# Side-chain swaps in a minibinder against carbamoyl-phosphate synthase

The target is carbamoyl-phosphate synthase (glutamine-hydrolyzing).

Target sequence: MHVIVLDFGVKLNIIRRLSTYGCNITIVPAVSSYDFIMSKSPDGILLSNGPGDPALINFAQVLILQLMNSNVPIFGICLGHQLMCLSLGGKTRKLKFGHRGLNHPSGLYNQVYMTSQNHGFVVSSNTLPQNLVDVTYLNLNDNTIAGMVHNSRPCFSVQYHPEASPGPHDSEYLFAHFINVMLSCKVS

Starting binder sequence: SEMERNMKAAMTRAGRARVYVLGRKFGKQFRQSGREEDGYDLYNMVLKALRRPDPIFAAKLYRLVTRSYESGMPAEEFLRRFRRFLKENQ

Folding the sequences together gives this model.
């Protein structure tokens, strides 16, 4: 699987997790054009973590929307999650103290996972268009959005850090899931 | 013909993504009703079916999943039909 990583400040552990699953990884600047990215014939695209207010990274919203419409699988982590939601018309807000630590319970329905979180911004839950986005996880302490899937594209994201050990191994399965989505959507 | 159109759609990234998404939506209905194992089973069967390389199978899979969802078929009925479909198309 060839994965293009859009580098907003990517953590090494994200690259390590992809490499553990046997991915060929190309890291590109976040300012890369749609045509440049697609010229690499990606099997999947990862939108990395990064610092700062996602609302200030306006160029990324247009690019990410174009990438979603290509039907190439996309996995967004932390900042990448926030940018995906903004590209779909969502809004973000700043948390007073942030979510920081290794033991934040996240889940939906009958699933609970302990997650590693380190962020100061969240997507406001009532701002996501329900015809475009399904929420997959909440932070169970305050019901903020912790994960989403696109309603019609093979795109999903989490606010937390599934790559961060020694955090719950339950969250590591998201990289395996990304691999399976790429395998299922790959043509030829 | 309808088969030719279904083969063309099923052998595109967009068509494969649609089958994946609709399979996920059926599985979600089970999870929302507390039938998590049935939801995971359905999800895994759809992913596995998508990886089969036969274009005729892919066309049949595409038709089954899209028609079932568009008709409003309940997830339990879809699971029964999907299991039968897989058995008939080994």

All structures and outcomes described here are predicted by computation, and none has been measured in an experiment.

## 1. R16Y

The first candidate puts tyrosine in place of Arg16, on the binder's second helix. This arginine hydrogen-bonds to the target backbone at Ser184 and Lys186 and rests against Cys185 and Val187. With R16Y, predicted association with the target deteriorates sharply, and the starting design remains the running best. The variant cannot be placed reliably on the target. Arginine can donate hydrogen bonds to several backbone carbonyls at once, an arrangement that tyrosine probably cannot reproduce.

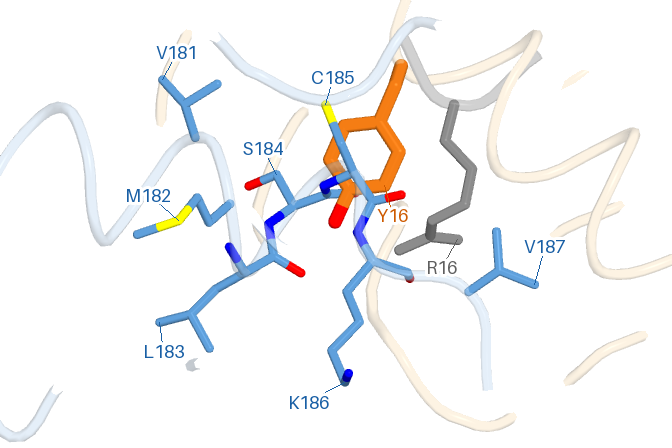
R16Y is overlaid on the earlier pose beside target residues Ser184 to Val187, with the old side chain gray, the new one orange and the target blue. Throughout, dashed lines are the polar contacts of just the one model drawn; the discussion ignores those that don't recur across predictions.

## 2. A17V and V21R

On the same helix, binder Ala17 lies against target Asn71 and Pro154, and binder Val21 against target Ser152 and Arg153. After A17V and V21R, modelled binding is greatly reduced. No dependable bound structure emerges. Valine may crowd a space suited to alanine, or the new arginine may repel target Arg153, but the effects cannot be separated.

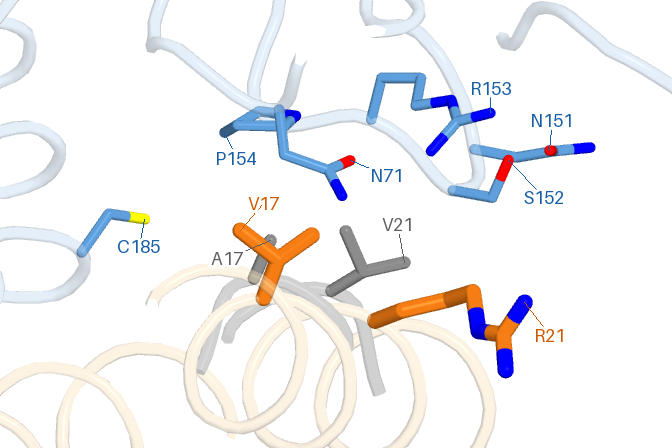
A17V and V21R are shown with target Asn71, Ser152, Arg153 and Pro154.

## 3. K28Y and Y40N

Binder Lys28 forms a salt bridge with target Asp134, while Tyr40, on the binder's third helix, hydrogen-bonds to target Gln111. The calculations indicate that K28Y with Y40N is roughly neutral toward complex formation, and neither swap is carried forward. Tyr28 hydrogen-bonds to the target's Tyr109 and Val135 backbone, whereas Asn40 finds no lasting partner. The new bonds may offset those lost, or both positions may contribute little.

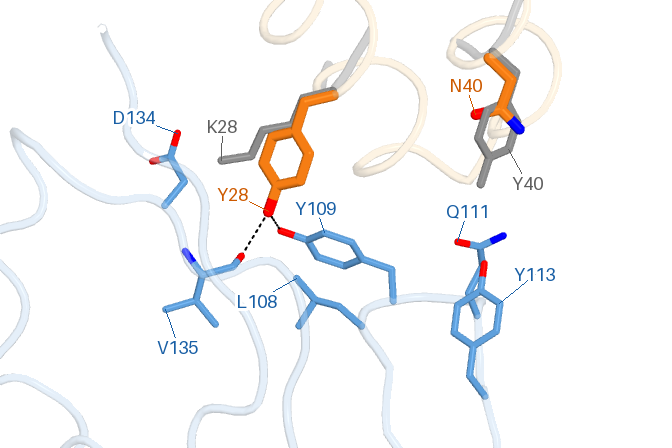
K28Y and Y40N are shown with target Tyr109, Gln111, Asp134 and Val135.

## 4. R13Q

Arg13, on the binder's second helix, leans on target Asn71 and Val72 and here becomes glutamine. The R13Q variant is predicted to lose much of its affinity. Its position on the target is uncertain. Glutamine is polar but shorter and uncharged, which suggests that the site depends on arginine's reach, its charge or both.

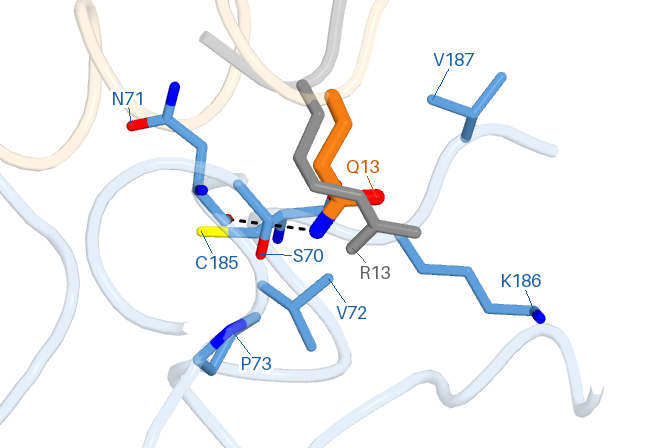
R13Q is shown near target Asn71, Val72 and Cys185.

## 5. R16K and Y20R

Binder Arg16 bonds to the target backbone at Ser184 and Lys186, and binder Tyr20 covers target Pro154 and Val181. If the binder takes on R16K and Y20R, its engagement is expected to be severely impaired. The model yields no trustworthy complex. Lysine keeps the charge but lacks arginine's broad hydrogen-bonding head, and Arg20 would bring a charge to a nonpolar patch. Either swap could be responsible.

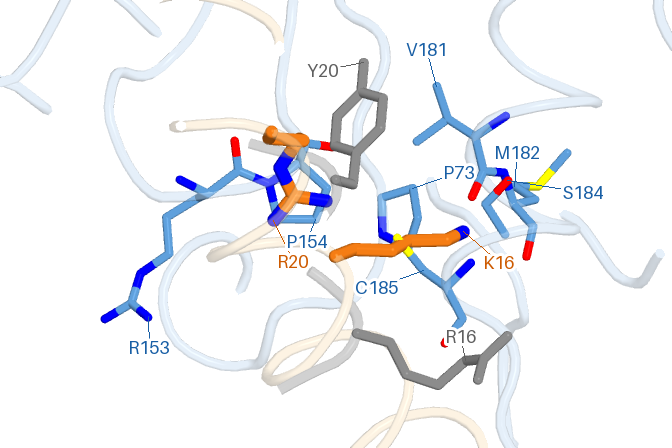
R16K and Y20R are overlaid on the earlier pose near target Pro154, Val181, Ser184 and Cys185.

## 6. R13T

Threonine now replaces binder Arg13, the neighbor of target Asn71 and Val72. With R13T, the computed association becomes far weaker. As with glutamine, no binding geometry can be assigned with confidence. Both replacements are shorter and neutral, consistent with a need for a long, positive side chain.

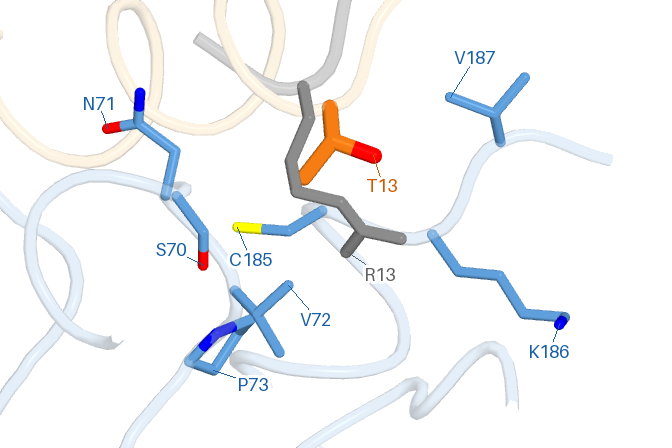
R13T is shown with target Ser70 to Pro73 and Cys185 to Val187.

## 7. R16W

This candidate gives tryptophan the place of binder Arg16, alongside the target stretch from Ser184 to Val187. Predicted binding after R16W is much reduced, so the starting design is still the running best. The bound arrangement is unresolved. Taken with the tyrosine result, this suggests that aromatic bulk is no substitute for arginine's bonds to the target backbone.

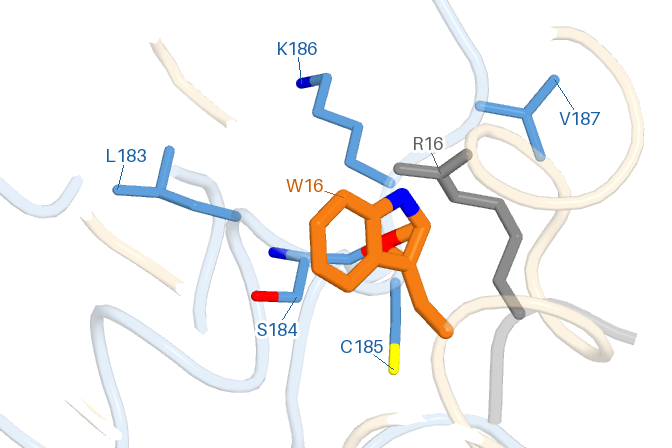
R16W is shown beside target Leu183 to Val187.

## 8. R51Q

Arg51, on the binder's third helix, rests on target Leu183 and is swapped for glutamine. The calculations indicate that R51Q favors complex formation, and this candidate becomes the running best.

Gln51 keeps the Leu183 contact and adds a hydrogen bond to target Ser184. Elsewhere, binder Glu36 gains a hydrogen bond to target Asn110, and binder Gln32 loses its bond to target Tyr109. The benefit plausibly comes from an amide that sits at a suitable distance from the serine while preserving the packing.

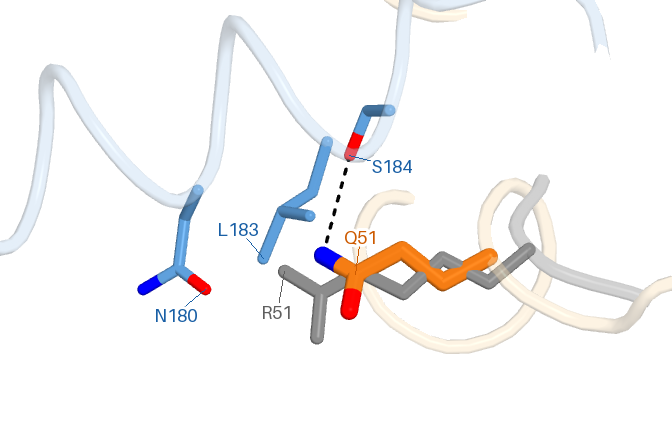
R51Q is shown with target Asn180, Leu183 and Ser184.

## 9. M11S and F30L

Met11, on the binder's first helix, only grazes target Val187, and binder Phe30 makes no persistent target contact. The variant with M11S and F30L gains predicted affinity, and both swaps join R51Q in the running best.

Ser11 still only brushes Val187, and Leu30 stays out of the interface, so their own contacts do not explain the gain. Binder Arg24 acquires a salt bridge with target Asp134, while binder Glu36 loses its bond to target Asn110. A small shift in how the helices sit is possible, though neither swap can be credited alone.

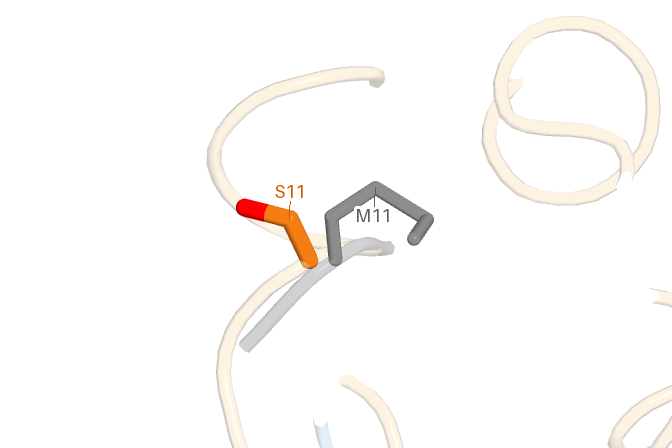
M11S is shown with no target residue near enough to be drawn.

## 10. R13Q and R16L

In the running best, binder Arg13 touches target Asn71 and Val72 and also hydrogen-bonds to the Cys185 backbone. Binder Arg16 still bonds to the target backbone at Ser184 and Lys186. If the binder adopts R13Q and R16L, its engagement is predicted to suffer greatly. No credible placement is found. Leucine's side chain cannot form hydrogen bonds, but R13Q alone was already damaging, so the share due to R16L is unknown.

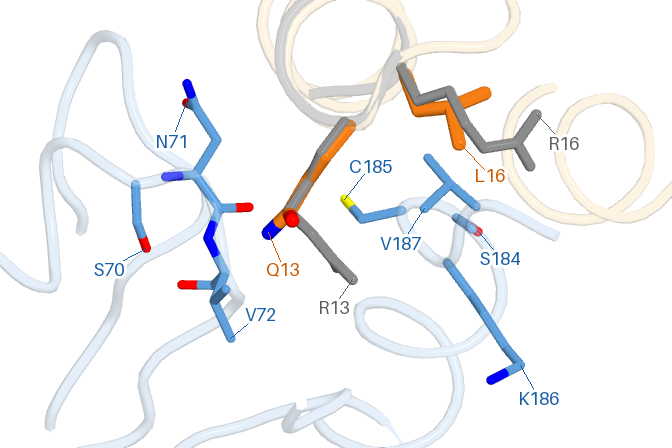
R13Q and R16L are overlaid on the earlier pose near target Asn71, Val72 and Ser184 to Val187.

## 11. R13Q and E36Y

The same swap at binder Arg13, beside target Asn71, Val72 and Cys185, is paired with tyrosine at binder Glu36, which at this stage hydrogen-bonds to target Gln111. With R13Q and E36Y, modelled association deteriorates markedly.

Here the contacts can be read. Gln13 bonds to the target backbone at Asn71 and Cys185 but no longer lies against Val72, and Tyr36 bonds to target Asn110. Binder Arg16 gains contact with target Val187, while binder Arg24 loses its salt bridge to target Asp134. The earlier results make R13Q the likelier cause, and imply that backbone hydrogen bonds alone do not replace this arginine.

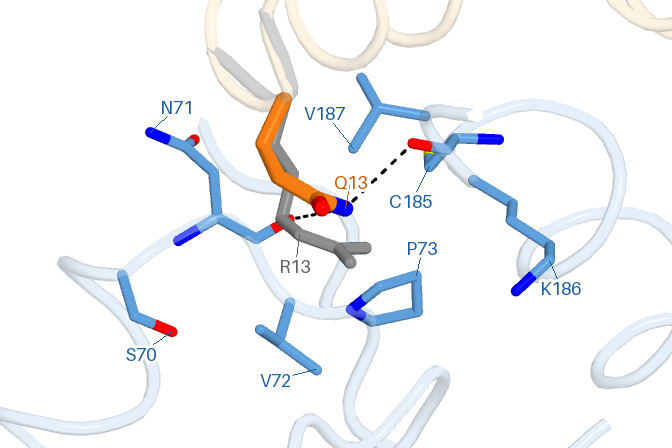
R13Q is shown among target Asn71, Val72, Pro73 and Cys185.

## 12. Y43F

Tyr43, on the binder's third helix, both lies against target His177 and hydrogen-bonds to it. Phenylalanine removes only the hydroxyl. Computed binding after Y43F is improved, and the swap is added to the running best.

Phe43 stays against His177 without the hydrogen bond, and binder Lys28 now also nestles against target Asp134. The ring appears to be the useful part. A hydroxyl must shed water to enter an interface, and its bond here may not repay that cost.

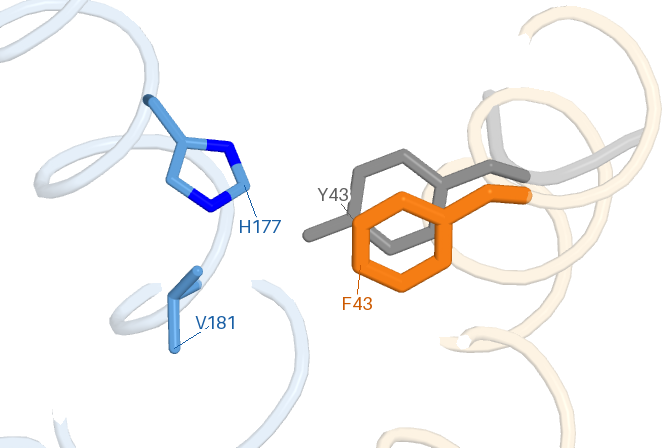
Y43F is shown with target His177 and Val181.

## 13. Y40T

Binder Tyr40, hydrogen-bonded to target Gln111, is shortened to threonine. The calculations indicate that Y40T has little effect on complex formation, and the running best is unchanged. Thr40 makes no sustained contact with the target, so the bond to Gln111 seems dispensable.

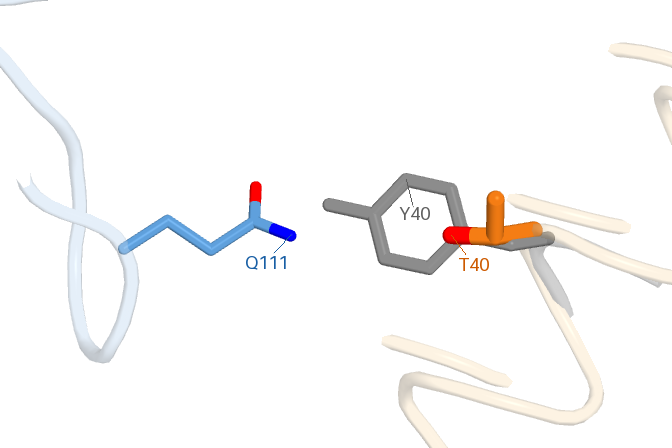
Y40T is shown with target Gln111.

## 14. E36N

Binder Glu36, which now only skims target Gln111, is swapped for asparagine. The E36N variant roughly keeps its predicted affinity and is not retained. Asn36 has no stable target partner. Binder Lys25 gains packing and a hydrogen bond with target Asn151, while binder Lys28 loses its packing against target Asp134. Position 36 is probably too peripheral for its charge to matter much.

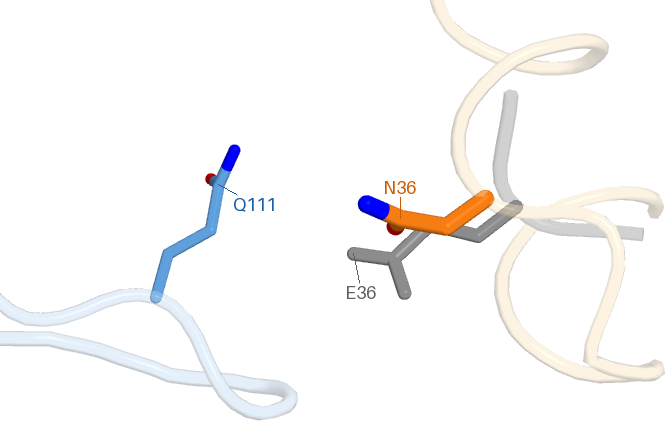
E36N is shown with target Gln111.

## 15. Y40F

This swap keeps the ring of binder Tyr40 but removes the hydroxyl that bonds to target Gln111. If the binder takes on Y40F, its engagement is expected to be preserved, and the running best keeps tyrosine. Like asparagine and threonine, Phe40 makes no lasting target contact. Neither ring nor hydroxyl appears necessary here.

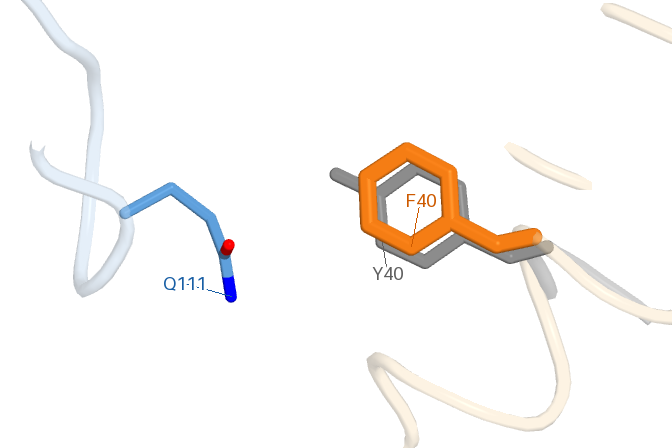
Y40F is shown with target Gln111.

## 16. L50E

Leu50, on the binder's third helix, sits against target Ser184 and is swapped for glutamate. With L50E, predicted association falls steeply. Glu50 still touches Ser184, but binder Gln51 loses its hydrogen bond to that serine, and binder Lys28 its packing against target Asp134. A carboxylate is probably costly to bury here and may also disturb the neighboring glutamine.

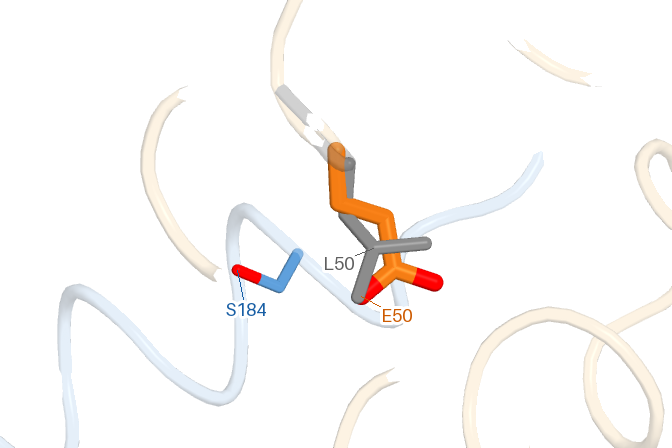
L50E is shown with target Ser184.

## What the predictions favor at this target

The best design overall is candidate 12, which carries M11S, F30L, Y43F and R51Q. It is predicted to bind far better than the starting design, and its interface is modelled with confidence.

Final binder sequence: SEMERNMKAASTRAGRARVYVLGRKFGKQLRQSGREEDGYDLFNMVLKALQRPDPIFAAKLYRLVTRSYESGMPAEEFLRRFRRFLKENQ

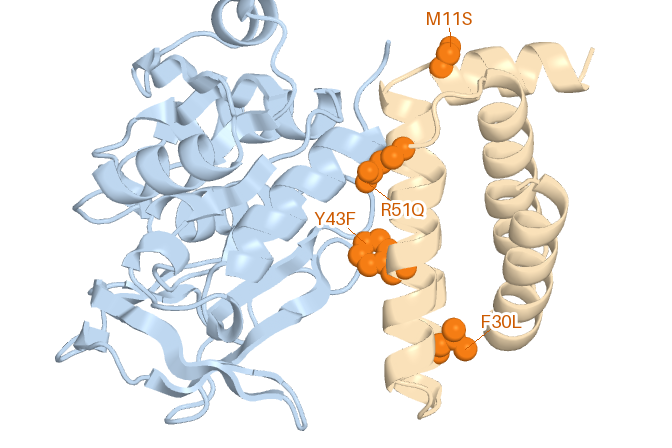
The whole final complex is shown with the target pale blue, the binder pale orange and the side chains that differ from the start as orange spheres.

The predictions favor a binder whose second helix presents arginine at positions 13 and 16, reaching target Asn71, Val72 and the backbone from Ser184 to Lys186. Every candidate that replaces either fares far worse. Further along, they favor keeping small Ala17, aromatic Tyr20 and nonpolar Val21 against the target surface around Ser152 to Pro154, although these positions are tested only in paired swaps. Binder Arg24 and Lys28 complement target Asp134, but Arg24 is never varied and Lys28 may be replaceable.

On the third helix, the preferred side chains are uncharged: phenylalanine at 43 against target His177, leucine at 50 against target Ser184, and glutamine at 51 to touch target Leu183 and hydrogen-bond to Ser184. Binder Ser11 and Leu30 help as a pair, apparently indirectly, while position 40 tolerates varied side chains and position 36 accepts asparagine. The changes to avoid are shorter or aromatic substitutes for the key arginines, a negative charge at 50 and, less certainly, extra bulk at 17 or a positive charge at 20 or 21.